The surface this nanobody covers is mostly helical, with a little of a strand at one edge, and it mixes hydrophobic side chains with a good deal of negative charge. It belongs to a RelE/ParE family toxin from a type II toxin-antitoxin system in Robiginitomaculaceae, and the sequence may be just one domain of the protein.

Target: MRRVKWAEKAEAEFLEAIDYISDDNPNAAEAVRQRIIETANLLGRRPIGRPGRMLNVYEKTVLKTSYILAYEVTDEEINIIRVIHSAQNWTPQNWPKD

Starting nanobody: QVQLQESGGGLVQAGGSLRLSCAASGSRISFYRNTWYRQAPGKQREWVATMTIEGVIRYASSVEGRFTLSRDNAKNTVYLQMNSLKPEDTAVYYCNLNRVRADYWGQGTQVTVSS

Computed backbone of the complex, before any changes:
């Protein structure tokens, strides 16, 4: 098992995602928050994502949401580095820089 | 509109314990960073502890090991358990809920630790 941690950028993006949803639909915001946390914790138990574009950077879709977690893997840790809305992640102008 | 009500402050002897509560209304505490700050007379406001929306908890070095931050989402309340209190912990303690577009503060609760 690997310990799950969150980079500052991922924490900020997570907070921003929940902030965006919560004003109009607080029940949906809570459901999305819980699914993101559950998916992050599952990554510590099993390597369930797919390789990203960078060495040791992986992606996992958060089921029943439009969010993707990008993360790094070491022997001891899963480091969540991004929380990305899938529709905005795929434009050429918004390519991940790493 | 979001409102925060702190409670649980008071006078306690050094080595004692208090539990501060911050009851929120108008929004859910789980949507925010939940932070406690404190301010002693004549000093700048000092960060004490934060819980992120993913549940990561961080403490100032001056309180780590003595204070415990927690929340009860069903009661919409944030708690700060303060153990092994010192005279240096004397301050007004403020509850804060923060997110990208909003920053809410309680009115504060006085904690006084006598030697």

Nothing here is measured: the structures are predictions, and each outcome comes from comparing computed interfaces. Numbering runs sequentially along each chain, with no antibody scheme.

At the start, the binder's CDR1 lies against the target from Leu15 to Arg33, CDR2 covers the region around Trp6, Glu11 and Phe14, and CDR3 faces Glu16, Asp19 and Asp23. Every trial makes one swap in the baseline, the best design so far, and is judged against it.

The first trial puts tryptophan in place of Ser30 in CDR1, and it ranks far worse. The serine hydrogen bonds to the target's Glu30 and rests against the target's Arg33. With tryptophan there is no reliable binding pose, so its contacts cannot be read. A large indole probably does not fit where a small hydroxyl sits so close to the helix. The baseline keeps serine.

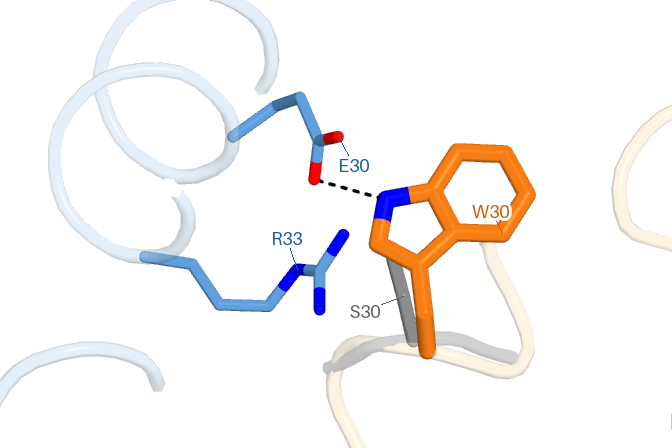
Tryptophan in place of Ser30 near the target's Glu30 and Arg33, with the old side chain gray, the new one orange and target residues blue, as in all the close-ups. Dashes in these pictures mark polar contacts in a single prediction; some don't hold up in repeat predictions, and the text doesn't count them.

Tyrosine in place of Ile53, in CDR2, is predicted to impair binding severely. The isoleucine lies on a hydrophobic patch formed by the target's Phe14, Leu15 and Ile18, while the tyrosine variant cannot be placed with confidence. Tyrosine can pack on such surfaces, but its long, flat ring may be the wrong shape for this one. The swap is dropped.

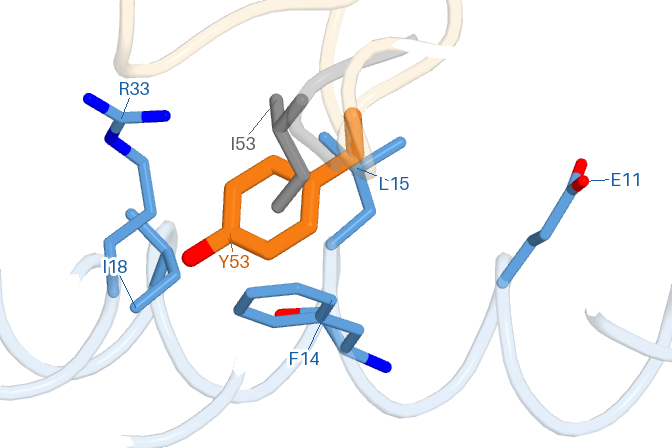
Tyrosine in place of Ile53, overlaid on the earlier pose, with the target's Glu11, Phe14, Leu15, Ile18 and Arg33.

Glutamate in place of Ile53 also ranks far worse. Again no dependable pose emerges. The likely cost is trading nonpolar packing on Phe14, Leu15 and Ile18 for a carboxylate that would rather stay in water, so isoleucine remains.

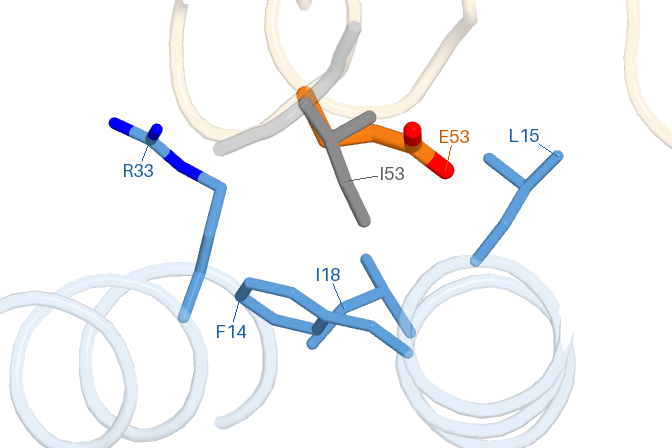
Glutamate in place of Ile53, overlaid on the earlier pose, with the target's Phe14, Leu15, Ile18 and Arg33.

With aspartate in place of Glu54, also in CDR2, the design ranks worse. The glutamate leans on the target's Trp6, Glu11 and Phe14, despite sharing a charge with Glu11. Aspartate keeps that charge but is one methylene shorter, and its pose is uncertain. It may lack the reach to pack on the aromatic rings, and it is not kept.

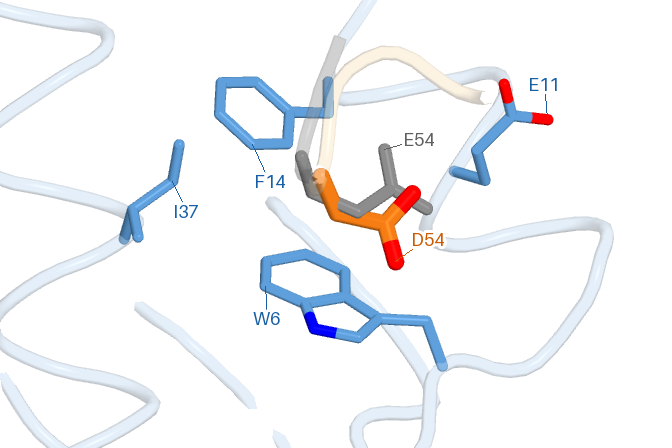
Aspartate in place of Glu54, with the target's Trp6, Glu11, Phe14 and Ile37.

Over in CDR3, tyrosine in place of Val100 brings a large predicted loss of binding. Valine sits against the target's Glu16, whereas the tyrosine variant has no trustworthy pose. I would infer that there is too little room between loop and helix for an aromatic ring. Valine stays.

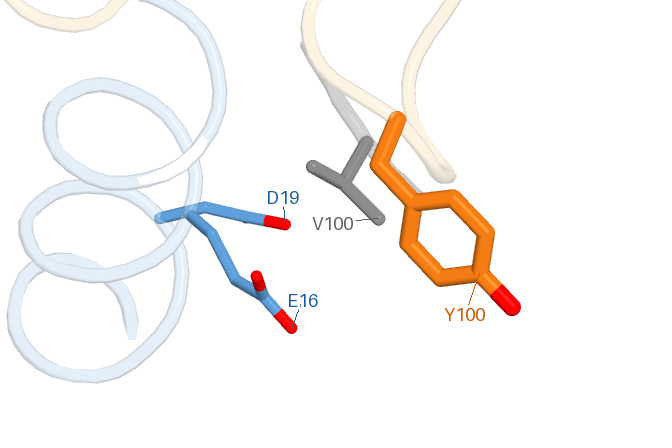
Tyrosine in place of Val100, overlaid on the earlier pose, with the target's Glu16 and Asp19.

Phenylalanine in place of the binder's Arg33, in CDR1, ranks far below the baseline. The arginine touches the target's Leu15, which might seem a natural partner for phenylalanine, yet the complex is no longer confidently modelled. Arginine offers a flexible hydrocarbon stem and a positive tip on an acidic surface, and a rigid, neutral ring probably cannot stand in for that. The arginine is retained.

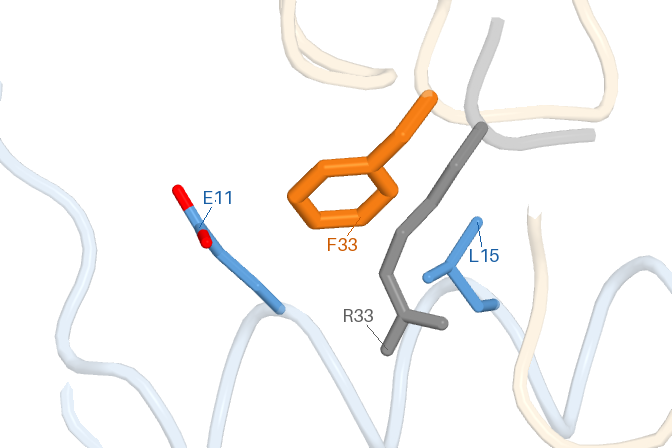
Phenylalanine in place of the binder's Arg33, with the target's Glu11 and Leu15.

Methionine in place of Val100 is predicted to impair binding. It packs against the target's Glu16 just as valine does, so the contacts do not explain the drop. Its extra length and flexibility may bring a cost with no new partner to repay it. The baseline is unchanged.

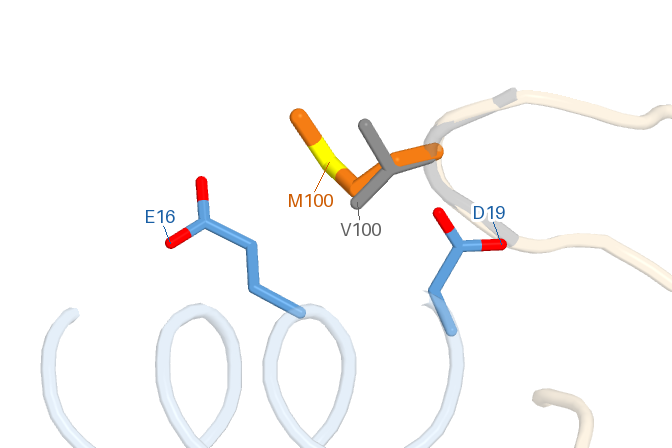
Methionine in place of Val100, with the target's Glu16 and Asp19.

Glutamate in place of Asn98, in CDR3, ranks better. Both side chains only graze the target's Leu15, and the visible change is nearby, where the binder's Val100 now also packs against the target's Asp19. The effect is therefore probably indirect, perhaps a shift in how the loop sits. Glu98 becomes part of the baseline.

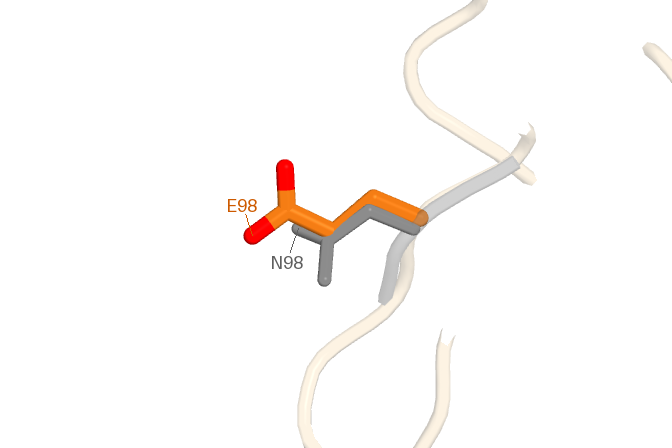
Glutamate in place of Asn98, with no target residue close enough to be drawn.

On that baseline, phenylalanine in place of Val100 ranks far worse. Valine here nestles against the target's Leu15, Glu16 and Asp19, and the ring leaves the nanobody without a convincing pose. Since phenylalanine lacks tyrosine's hydroxyl and fares badly too, bulk is the likelier problem for both. The swap is discarded.

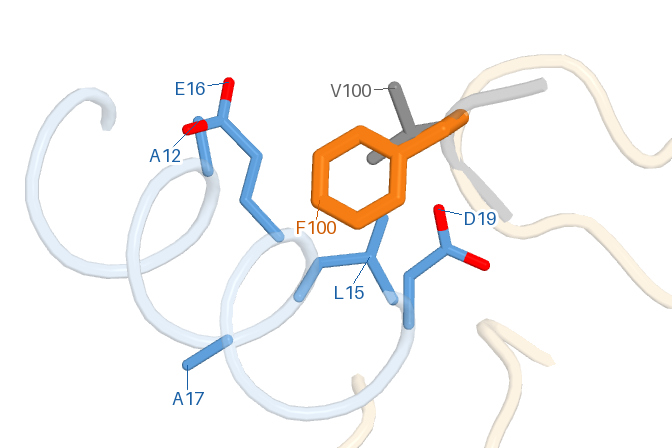
Phenylalanine in place of Val100, overlaid on the earlier pose, with the target's Ala12, Leu15, Glu16, Ala17 and Asp19.

Phenylalanine in place of Thr52, in CDR2, is predicted to improve binding. In the current baseline the threonine makes only marginal contact with the target's Glu11, while the ring packs against it. The neighbours adjust as well: the binder's Arg33 forms a salt bridge with Glu11, and Ile53 both touches Glu11 and hydrogen bonds to it through its backbone. In exchange, Ile53 gives up its contact with Ile18 and a backbone hydrogen bond to the target's Arg33, and the binder's Arg58 loses a salt bridge to Glu11.

A plausible reading is that the ring covers the hydrocarbon part of Glu11 and draws the loop toward it, leaving the carboxylate well supplied with polar partners. Phe52 is carried forward alongside Glu98.

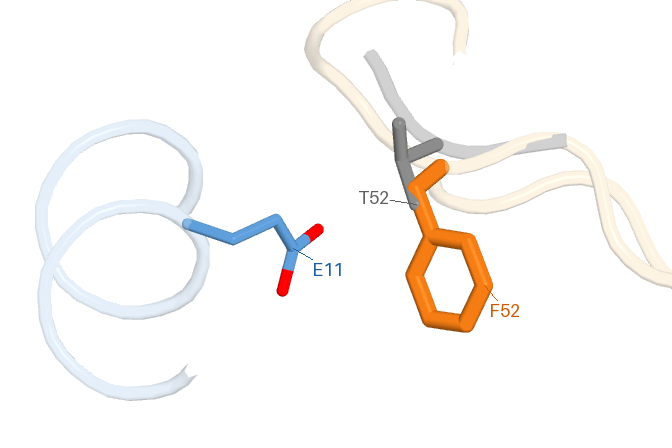
Phenylalanine in place of Thr52, with the target's Glu11.

Next comes leucine in place of Glu54, which ranks far worse. Leucine touches the same Trp6, Glu11 and Phe14 on the target and removes the like-charge pairing, which looks attractive on paper. The binder's Ile53 even regains Ile18, and its Arg99 picks up Leu15 and a hydrogen bond to Ser22. However, the backbone hydrogen bond from Ile53 to Glu11 disappears. That may contribute, though the contacts do not readily account for so large a drop. Together with the aspartate result, this suggests the position needs both glutamate's length and its polar tip, so Glu54 stays.

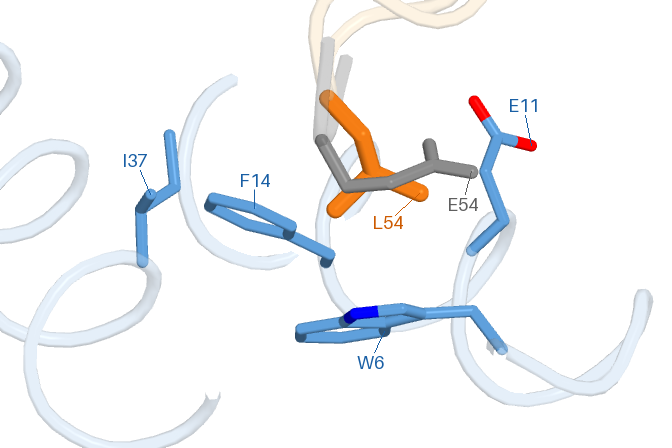
Leucine in place of Glu54, with the target's Trp6, Glu11, Phe14 and Ile37.

Leucine in place of Ile53 is predicted to weaken binding. It keeps the target's Phe14 and Leu15 and reaches Ile18, but loses both the packing and the backbone hydrogen bond at Glu11. The two side chains are isomers, so shape seems to matter beyond hydrophobicity, with isoleucine's branch near the backbone perhaps seating the loop better. Leucine is not adopted.

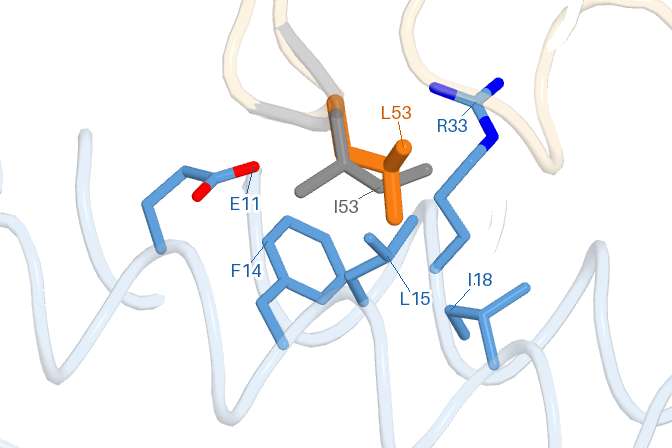
Leucine in place of Ile53, with the target's Glu11, Phe14, Leu15, Ile18 and Arg33.

Arginine in place of Ile53 falls far behind the baseline in the ranking. Isoleucine's contacts with the target's Glu11, Phe14 and Leu15 give way to a pose too uncertain to interpret. Even with Glu11 close by, a long, charged side chain appears ill suited to this nonpolar patch. Ile53 is kept.

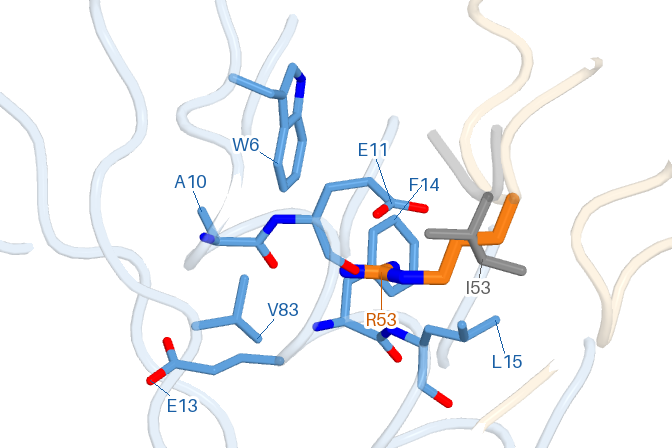
Arginine in place of Ile53, overlaid on the earlier pose, with the target's Trp6, Ala10, Glu11, Glu13, Phe14, Leu15 and Val83.

Phenylalanine in place of Tyr32, in CDR1, leaves the ranking about the same. Either ring just brushes the target's Leu15, so the hydroxyl seems to contribute little at the interface. The baseline holds on to tyrosine.

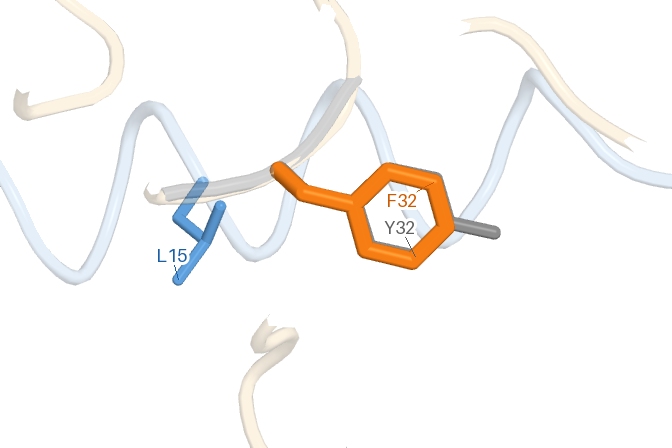
Phenylalanine in place of Tyr32, with the target's Leu15.

Asparagine in place of Phe31, also in CDR1, is predicted to impair binding greatly. The phenylalanine fills a niche lined by the target's Ile18, Ser22, Pro26, Ala29 and Glu30. Asparagine still touches Ile18 and Ala29 and hydrogen bonds to the backbone of Pro26 and Glu30. Elsewhere, the binder's Arg28 gains a salt bridge to Glu30, and its Ile53 meets the target's Arg33. These additions apparently cannot make up for a well-enclosed aromatic ring, and Phe31 remains.

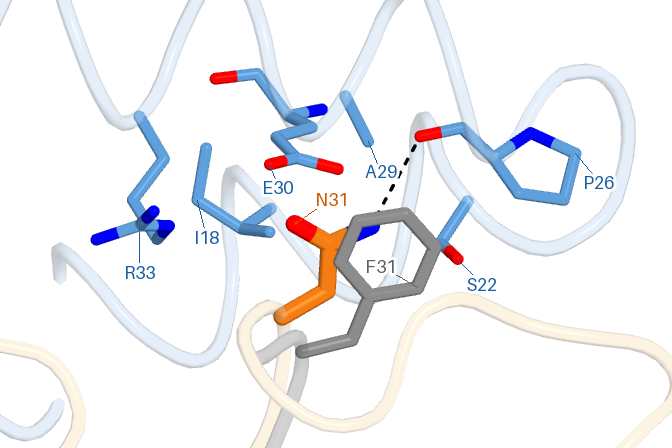
Asparagine in place of Phe31, with the target's Ile18, Ser22, Pro26, Ala29, Glu30 and Arg33.

With proline in place of Val100, the design ranks better. Valine in this baseline contacts the target's Leu15 and Glu16, and proline extends that to Asp19. On either side, the binder's Arg99 gains packing on Leu15 and a hydrogen bond to Ser22, and Arg101 gains a backbone hydrogen bond to Asp19. Proline is compact, unlike the methionine and aromatics tried here, and its ring restricts the backbone, which may hold CDR3 in a shape that suits the helix. Pro100 joins the baseline.

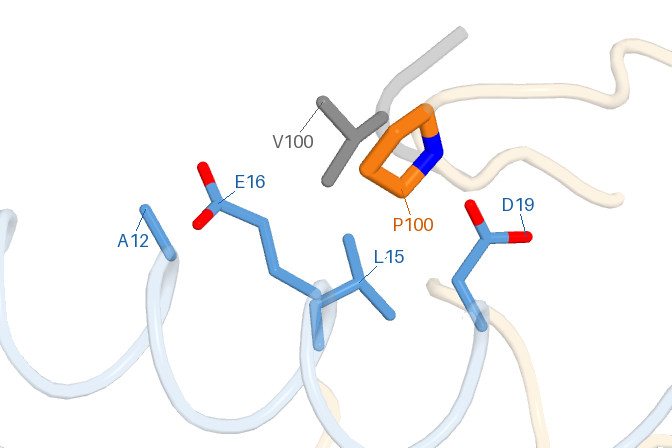
Proline in place of Val100, with the target's Ala12, Leu15, Glu16 and Asp19.

The best design overall thus carries Phe52, Glu98 and Pro100. It ranks far better than the starting nanobody, and its interface is predicted with confidence.

Final nanobody: QVQLQESGGGLVQAGGSLRLSCAASGSRISFYRNTWYRQAPGKQREWVATMFIEGVIRYASSVEGRFTLSRDNAKNTVYLQMNSLKPEDTAVYYCNLERPRADYWGQGTQVTVSS

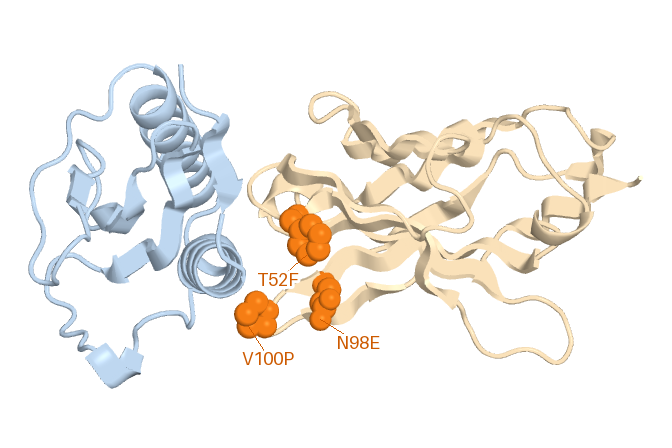
The final complex, with the target pale blue, the binder pale orange and the side chains that differ from the start as orange spheres.

For a binder to this surface, the predictions favor well-fitted hydrophobic anchors: phenylalanine at binder position 31 in the niche between the target's Ile18 and Pro26, and isoleucine at 53 on Phe14 and Leu15. Around the target's Glu11, they favor phenylalanine at 52, arginine at 33 and glutamate at 54, despite the like charge. At the target's Glu30, a small hydrogen-bonding serine at binder position 30 is preferred to tryptophan.

In CDR3, they favor a compact proline at 100 and glutamate at 98, which probably acts indirectly. The flanking Arg99 and Arg101 form salt bridges with the target's Asp19 and Asp23, though neither is tested by a swap. Binder position 32 accepts tyrosine or phenylalanine.

The things to avoid, by these predictions, are bulky side chains at binder positions 30 and 100, charge or a changed shape at 53, a small polar residue at 31, an aromatic ring at 33, and a shorter or purely hydrophobic side chain at 54.